# Fitting a minibinder to the sheet of CyaY

The binder covers a surface of the bacterial iron donor protein CyaY made of several β-strands, the loops between them and a few nearby helical residues. It is a helical minibinder of 84 residues. All structures and binding changes described here are predictions, and nothing has been measured.

Target sequence: MSSEGISERDFERAADDTLRLLERALDGVDGLEVDLQMGVLTVEFGDGTKYVINSHRAARQIWMAAERTAWHFDPREGGARWQASKDGAELWTTVEGVLSRKLGSPVELPR

Starting binder sequence: NFEEVFDRFRGLLRKFRRIGMKFIKDPKKDKDAKKRFKKIVDKYQDLIIKLAKDNGLDEDELDFLEQLFYEAIFRILKKARKKQ

The predicted pose of the binder on its target:
């Protein structure tokens, strides 16, 4: 599904809402510190590793940098769901997978 | 021409850090600070993508530049948090 099908205003609202939901879910996970500041979600671990999740208005995408990989998620269903342009991976599932590998135990985020 | 591309990238990153730091000096007193910071982030992200495309960088090379750019964002925001 093309990201160009969503308006800038609707994209910004959906992306902001998604980042706030992610912050709330991540705040419940032991072993990391999460912060949403200036519209950018950051995650820091005890070993100094850092993840960043952010929106890119022009591309109509949510972008994530983690573990030397960058992910570019397109909005689906008006921003109710987000899927990576590269492989179709869903945003929340991707975050859970990256965290599970980083923390060494299964992570399930409340949606 | 990797060395030239990387030197241009470092120049973009230095400009981004200087401008970004100006926007976070008084984040609580500027209700538009979030919007302005995000515009600068978007601008420099676009410039980095264009630099990579114009010079034929592959996916791994672009990912490397994006990681460095996002690390700069993290450092700016970490400094802003400590000022609060």
């Amino acid at each position: 599904m093309s990201s160009e099908g969503i308006s800038e205003r609707d994209f910004e609202r959906a992306a902001d809402d998604t980042l706030r939901l992610l912050e709330r879910a991540l705040d419940g996970v032991d072993g990391l510190e999460v912060d949403l500041q200036m519209g950018v979600l950051t995650v820091e671990f005890g070993d100094g590793t850092k993840y960043v999740i952010n929106s890119h208005r022009a591309a109509r995408q949510i972008w994530m940098a983690a573990e030397r990989t960058a992910w570019h998620f397109d909005p689906r269903e008006g921003g109710a769901r987000w899927q990576a342009s590269k492989d179709g991976a869903e945003l929340w599932t991707t975050v859970e997978g990256v965290l599970s590998r980083k923390l060494g135990s299964p992570v399930e985020l409340p949606r | 021409n990797f060395e030239e591309v990387f030197d241009r990238f470092r120049g973009l990153l230095r400009k981004f850090r200087r401008i970004g730091m100006k926007f976070i000096k008084d984040p609580k007193k500027d209700k538009d600070a979030k919007k302005r910071f995000k515009k600068i982030v978007d601008k420099y992200q676009d410039l980095i993508i264009k630099l990579a495309k114009d010079n034929g960088l592959d996916e791994d090379e672009l990912d490397f530049l994006e990681q460095l750019f996002y690390e700069a964002i993290f450092r700016i925001l970490k400094k802003a948090r400590k000022k609060q």

Each variant is built on the current lead, the best design so far, and compared with it. Every edit is in the binder.

## Around the target's M38 and R68 loops

What does K38Y, in the binder's second helix, do?

Result: Computed binding goes down. Binder K38 lies against target G39 and hydrogen-bonds to its backbone and to target N54 and S55. The tyrosine variant cannot be placed reliably, perhaps because a rigid ring cannot reproduce those bonds.

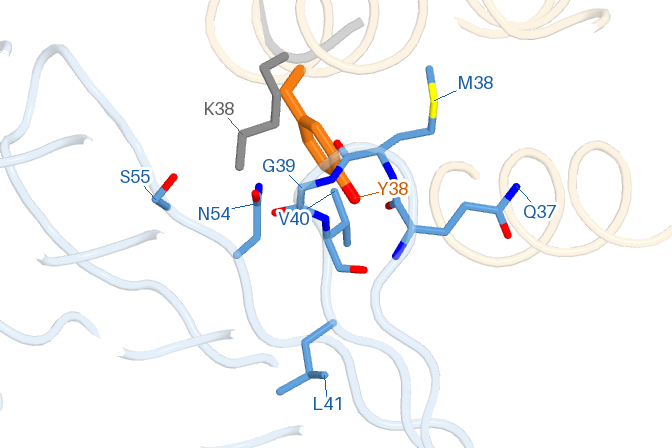
K38Y laid onto the earlier design's pose near target G39, N54 and S55, with the old side chain gray, the new one orange and target residues blue. The close-ups each come from a single predicted structure, whose polar contacts are dashed; the text counts only contacts that most of the models share.

How does Q67H, in the third helix, fare?

Result: Computed binding holds about level. Histidine rests against target R68 as glutamine does. Elsewhere, binder Y70 gains contact with target N54, while binder E59 loses its salt bridge to target K86. The starting design remains the current lead.

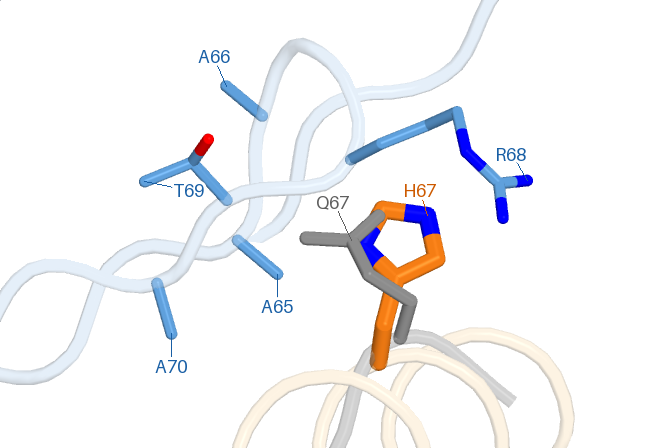
Q67H beside target A65, R68 and T69.

What follows from L77M, further along that helix?

Result: The edit lowers computed binding. Binder L77 nestles against target Q37, M38 and V40, and with methionine the binder's position becomes uncertain. Both residues are hydrophobic, so leucine's branched shape may be what suits this patch.

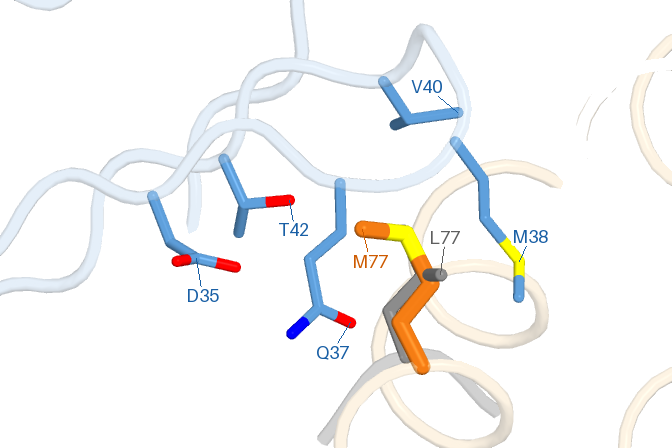
L77M with target Q37, M38 and V40.

What happens with K34L, in the second helix?

Result: Computed binding falls. Binder K34 forms a salt bridge with target D16 and touches target M38. The variant has no dependable docking arrangement, plausibly because leucine offers no charge to pair with the aspartate.

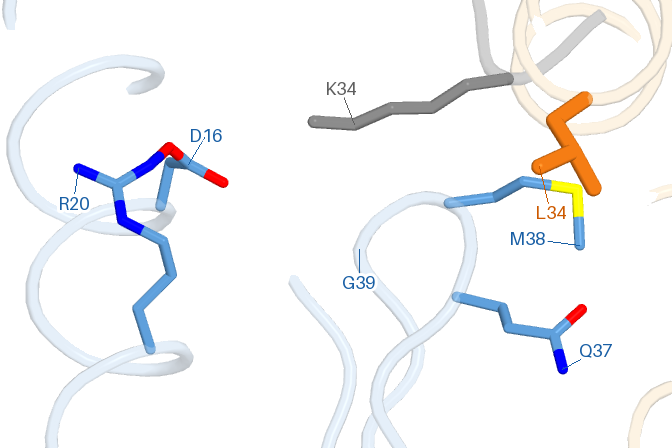
K34L near target D16, R20 and M38.

## The strands and target H56

What is the effect of R81G, near the binder's C-terminus?

Result: There is little change in computed binding. Arginine's salt bridge to target E44 disappears, and glycine only grazes target Q37. That bridge appears dispensable, possibly because binder K78 also pairs with target E44. The edit is not kept.

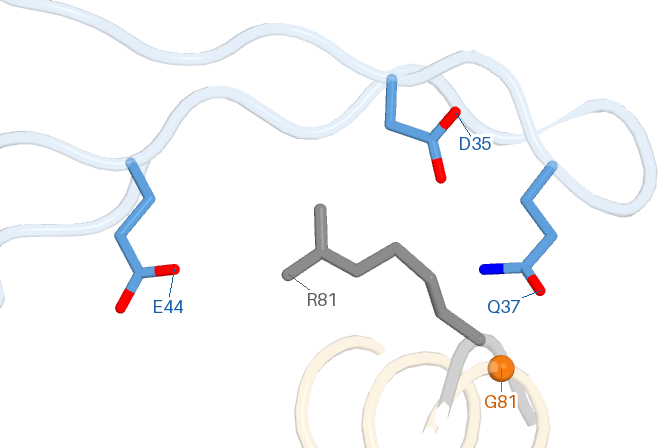
R81G with target D35, Q37 and E44.

What comes of D46N, in the second helix?

Result: Computed binding stays about the same. Asparagine keeps aspartate's hydrogen bond to target H56, which suggests that this bond needs no negative charge. The current lead is unchanged.

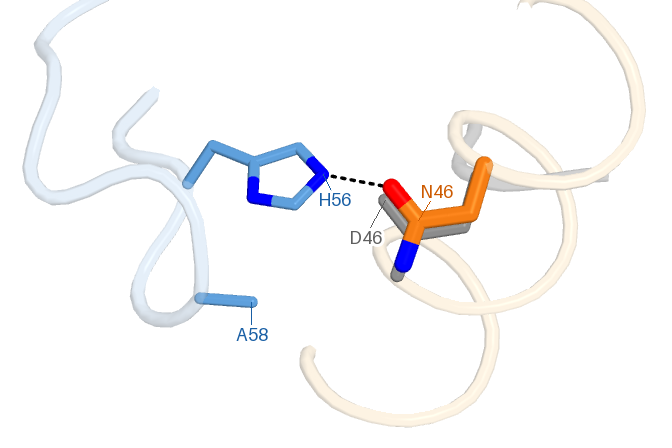
D46N next to target H56 and A58.

How does the design respond to F74N, in the third helix?

Result: Down goes computed binding. The ring of binder F74 lies across target T42, E44, K50 and V52. A small polar asparagine probably cannot cover their nonpolar parts, and the variant finds no well-defined position on the target.

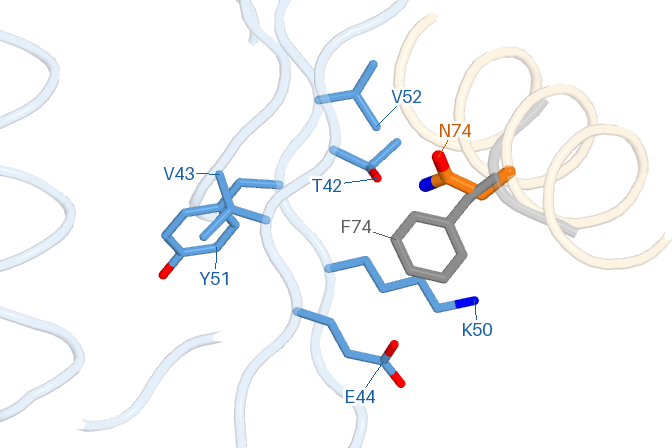
F74N over target T42, E44, K50 and V52.

What about I73L, one position earlier?

Result: Computed binding goes up, and this variant becomes the current lead. Isoleucine only brushes target V40, whereas leucine, which branches further from the backbone, settles against it. Binder F23 also gains contact with target M38, and binder Y70 hydrogen-bonds to target N54. Binder K38 loses its bonds to target G39 and N54, and binder E59 its bridge to target K86. The closer hydrophobic fit may outweigh these losses.

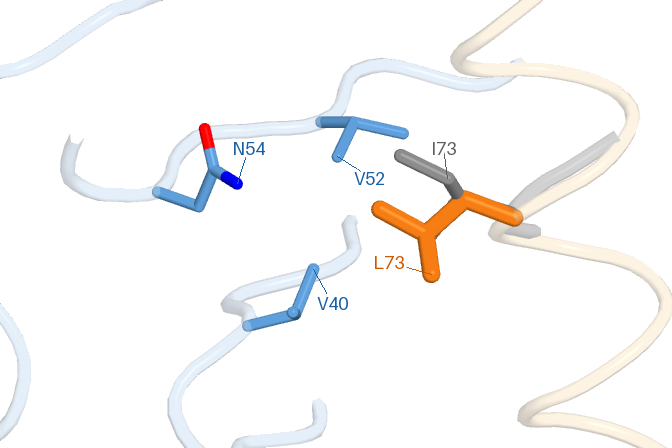
I73L with target V40, V52 and N54.

## A binder loop and the margins of the sheet

What does the charge reversal K29E, in a binder loop, do?

Result: Computed binding hardly moves. Neither lysine nor glutamate makes a lasting contact with the target, which probably explains the indifference. The edit is left behind.

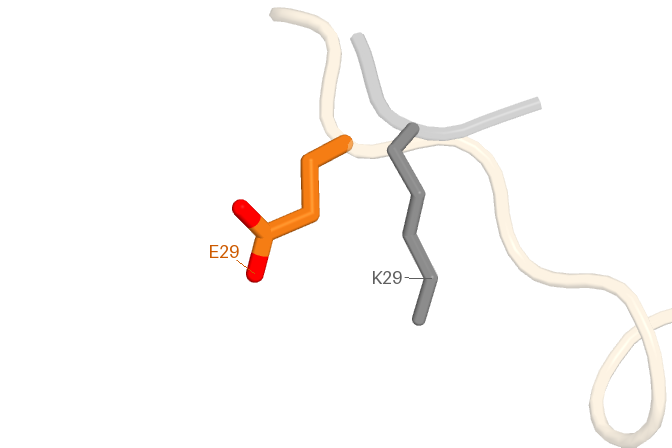
K29E, with no target residue close enough to be drawn.

How does Q67H fare alongside L73?

Result: It leaves computed binding about where it is. Glutamine here touches target A65 and R68 and hydrogen-bonds to the backbone of target T69. Histidine keeps these and adds contact with T69 and a bond to the backbone of R68, but binder F23 loses touch with target M38. The edit is not adopted.

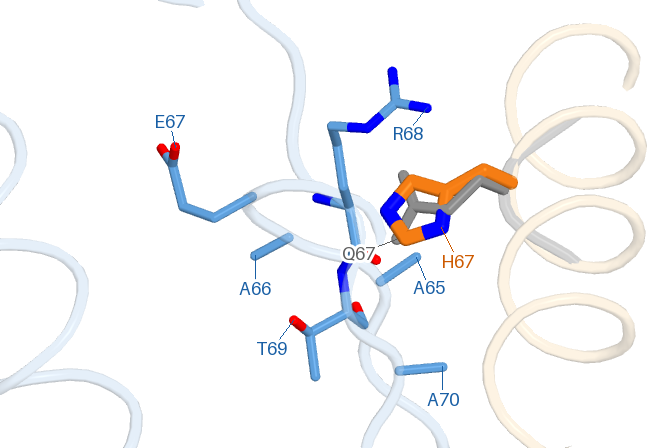
Q67H among target A65, R68, T69 and A70.

What happens with D63F, in the third helix?

Result: Computed binding drops. Binder D63 touches target A70 and forms a salt bridge with target K86. Phenylalanine instead meets target A65 and R68, and the binder shifts. Binder D46 gains a bridge to target R57, while binder Q45 leaves target H56 and binder K38 loses its bond to the backbone of target S55. Trading a paired charge for a bulky ring seems to unsettle the wider fit.

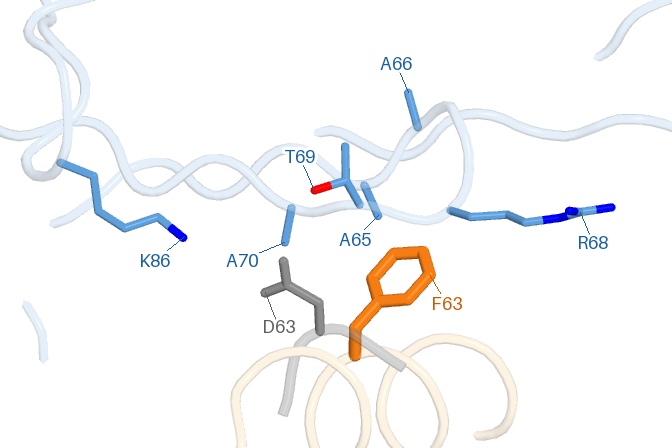
D63F with target A65, R68, A70 and K86.

What follows from F37I, in the second helix?

Result: Computed binding goes down sharply. Binder F37 leans on target M38, and with isoleucine no trustworthy placement emerges. Aromatic rings pair well with methionine, and a shorter branched side chain may be unable to stand in.

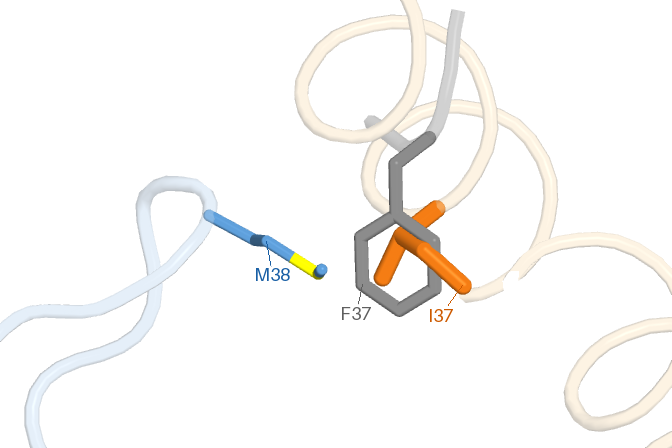
F37I beside target M38.

## The sheet around target V52 and W63

What do Y70A and R81K, both in the third helix, do together?

Result: Computed binding goes up by a large margin, and both edits enter the current lead. Binder Y70 touches target V52, N54, W63 and A65 and hydrogen-bonds to N54, while alanine keeps only V52 and W63. Binder R81 pairs with target D35 at this stage, and lysine preserves that salt bridge. Binder K38 regains its bonds to target G39 and N54, though it loses the one to the backbone of target S55, and binder I49 parts from target W63. Removing the ring may free target N54 for binder K38, but neither edit is tested alone, so the gain belongs to the pair.

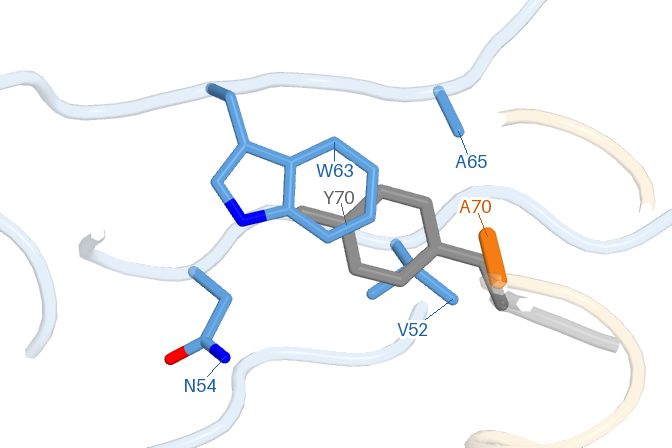
Y70A with target V52, N54, W63 and A65.

What is the effect of F74L, a turn further along?

Result: The fall in computed binding is large. Leucine still touches target T42, K50 and V52 but no longer reaches target E44, and binder K78 ends up near the like charge of target K50. Taken with F74N, this suggests that the site wants a broad ring as well as hydrophobicity.

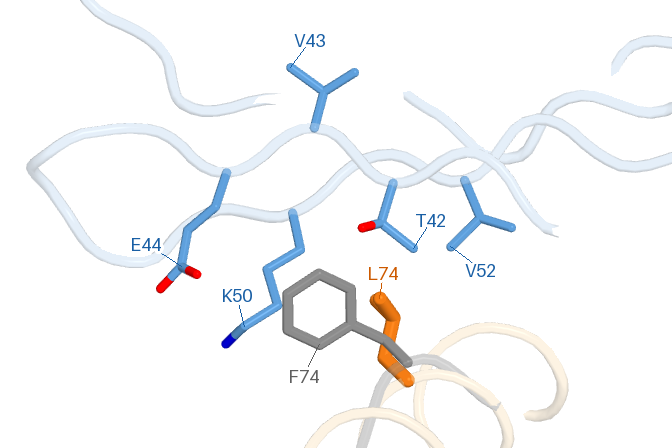
F74L over target T42, E44, K50 and V52.

What comes of E66N, also in the third helix?

Result: Computed binding goes down steeply. Binder E66 touches target A70 and hydrogen-bonds to target H72. The shorter asparagine only skims target W63 and H72, and binder D63 loses contact with target T69. The likely problem is a side chain that neither makes the bond nor offers close contact in its place.

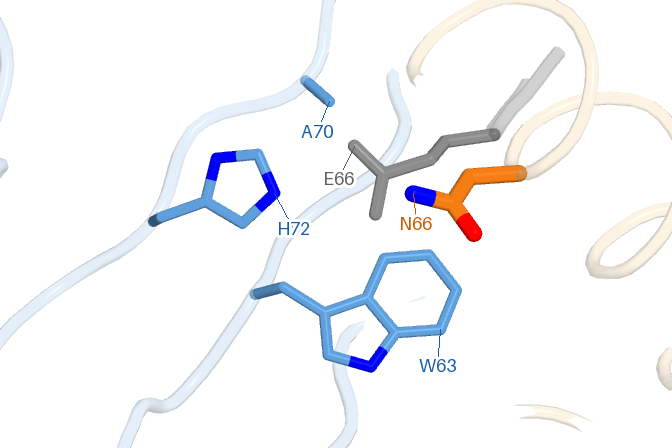
E66N near target W63, A70 and H72.

## The loops flanking the sheet

What does Q67H do now that the binder carries A70 and K81?

Result: Computed binding rises, and the edit joins the current lead. Glutamine in this background touches only target R68. Histidine lies against target A66, R68 and T69 and hydrogen-bonds to the backbone of T69. Binder E59 loses its bridge to target K86, and binder E66 its contact with target A70. The same edit makes no clear difference in earlier designs, so its value seems to depend on its neighbours.

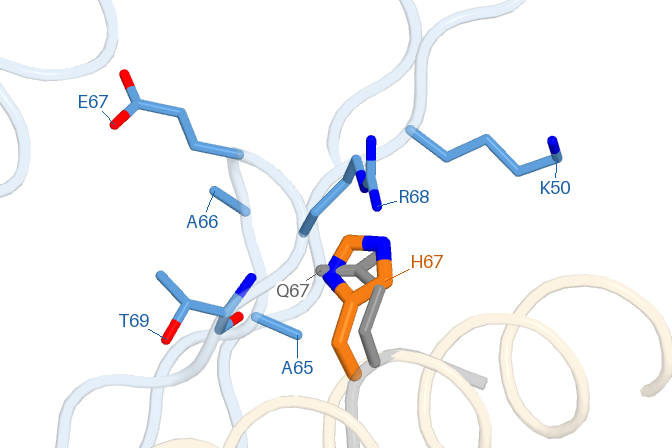
Q67H against target A66, R68 and T69.

How does K38S, in the second helix, fare?

Result: Computed binding suffers a large drop. Lysine's hydrogen bonds to target G39, N54 and S55 give way to a serine bond with target R57, and binder H67 loses its bond to target T69. Serine is probably too short to span the space that lysine fills.

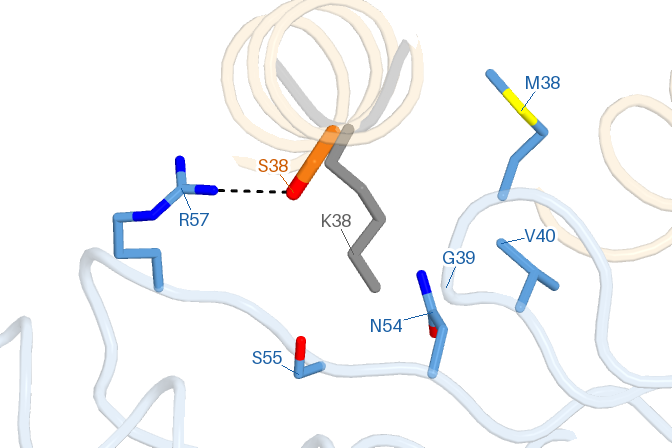
K38S with target G39, N54, S55 and R57.

What happens with L77A, in the third helix?

Result: Computed binding declines. Alanine keeps contact with target V40 but loses target Q37 and M38. Binder K38 also loses its bond to target S55, and new contacts between binder D42 and target R57 do not appear to compensate. Given L77M too, both size and shape seem to matter here.

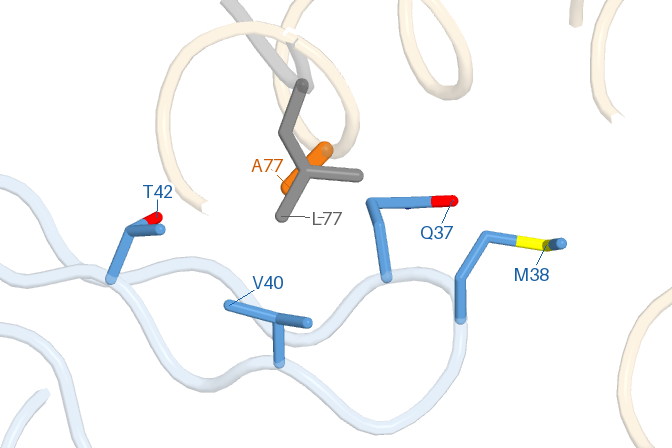
L77A beside target Q37, M38 and V40.

What does K38Y do when combined with E66V?

Result: Computed binding is roughly unchanged, and neither edit is kept. Tyrosine gives up lysine's hydrogen bonds and rests on target M38, G39 and R57. Valine exchanges the bond to target H72 for contact with target W63 and A70. Binder I24 reaches target M38, while binder K34 loses its bridge to target D16. Nonpolar contact may be replacing polar bonds, but the background also differs from the earlier K38Y variant, so the tolerance cannot be assigned to E66V.

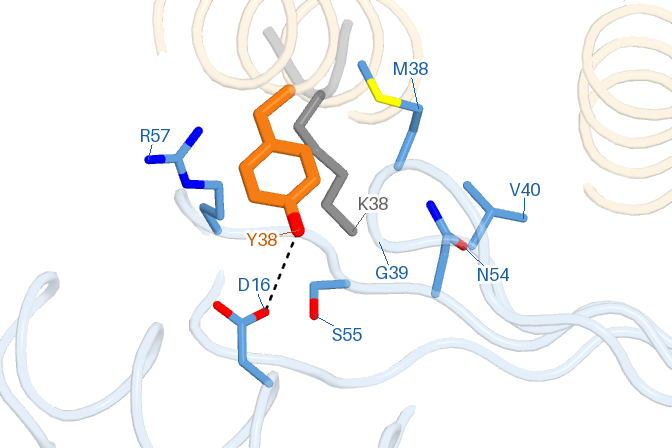
K38Y with target M38, G39, N54, S55 and R57.

## The interface as a whole

The best design carries I73L, Y70A, R81K and Q67H. Its computed binding is far above that of the start, and its interface is predicted with confidence.

Final binder sequence: NFEEVFDRFRGLLRKFRRIGMKFIKDPKKDKDAKKRFKKIVDKYQDLIIKLAKDNGLDEDELDFLEHLFAEALFRILKKAKKKQ

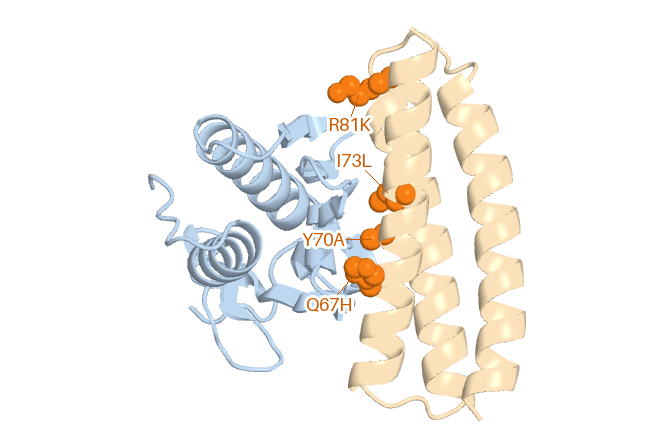
The final complex, with the target pale blue, the binder pale orange and the side chains that differ from the start as orange spheres.

The predictions favor a closely fitted hydrophobic centre: binder F37 on target M38, F74 across the strands by target T42 and V52, and L73 and L77 around target V40. They also favor a small alanine at binder position 70, facing target V52 and W63, though this is tested only together with K81.

Around that centre, they favor binder K34 at target D16, K38 at target G39, N54 and S55, D63 at target K86, and E66 at target H72. In the final setting, binder H67 suits the target's R68 loop. Binder positions 29, 46 and 81 tolerate the changes tried.

The predictions argue against replacing the rings at binder positions 37 and 74 with smaller side chains, exchanging L77 for methionine or alanine, putting short polar residues at 38 or 66, and swapping the charge at 34 or 63 for a hydrophobic group. Tyrosine at 38 holds computed binding level only in the later design, together with V66.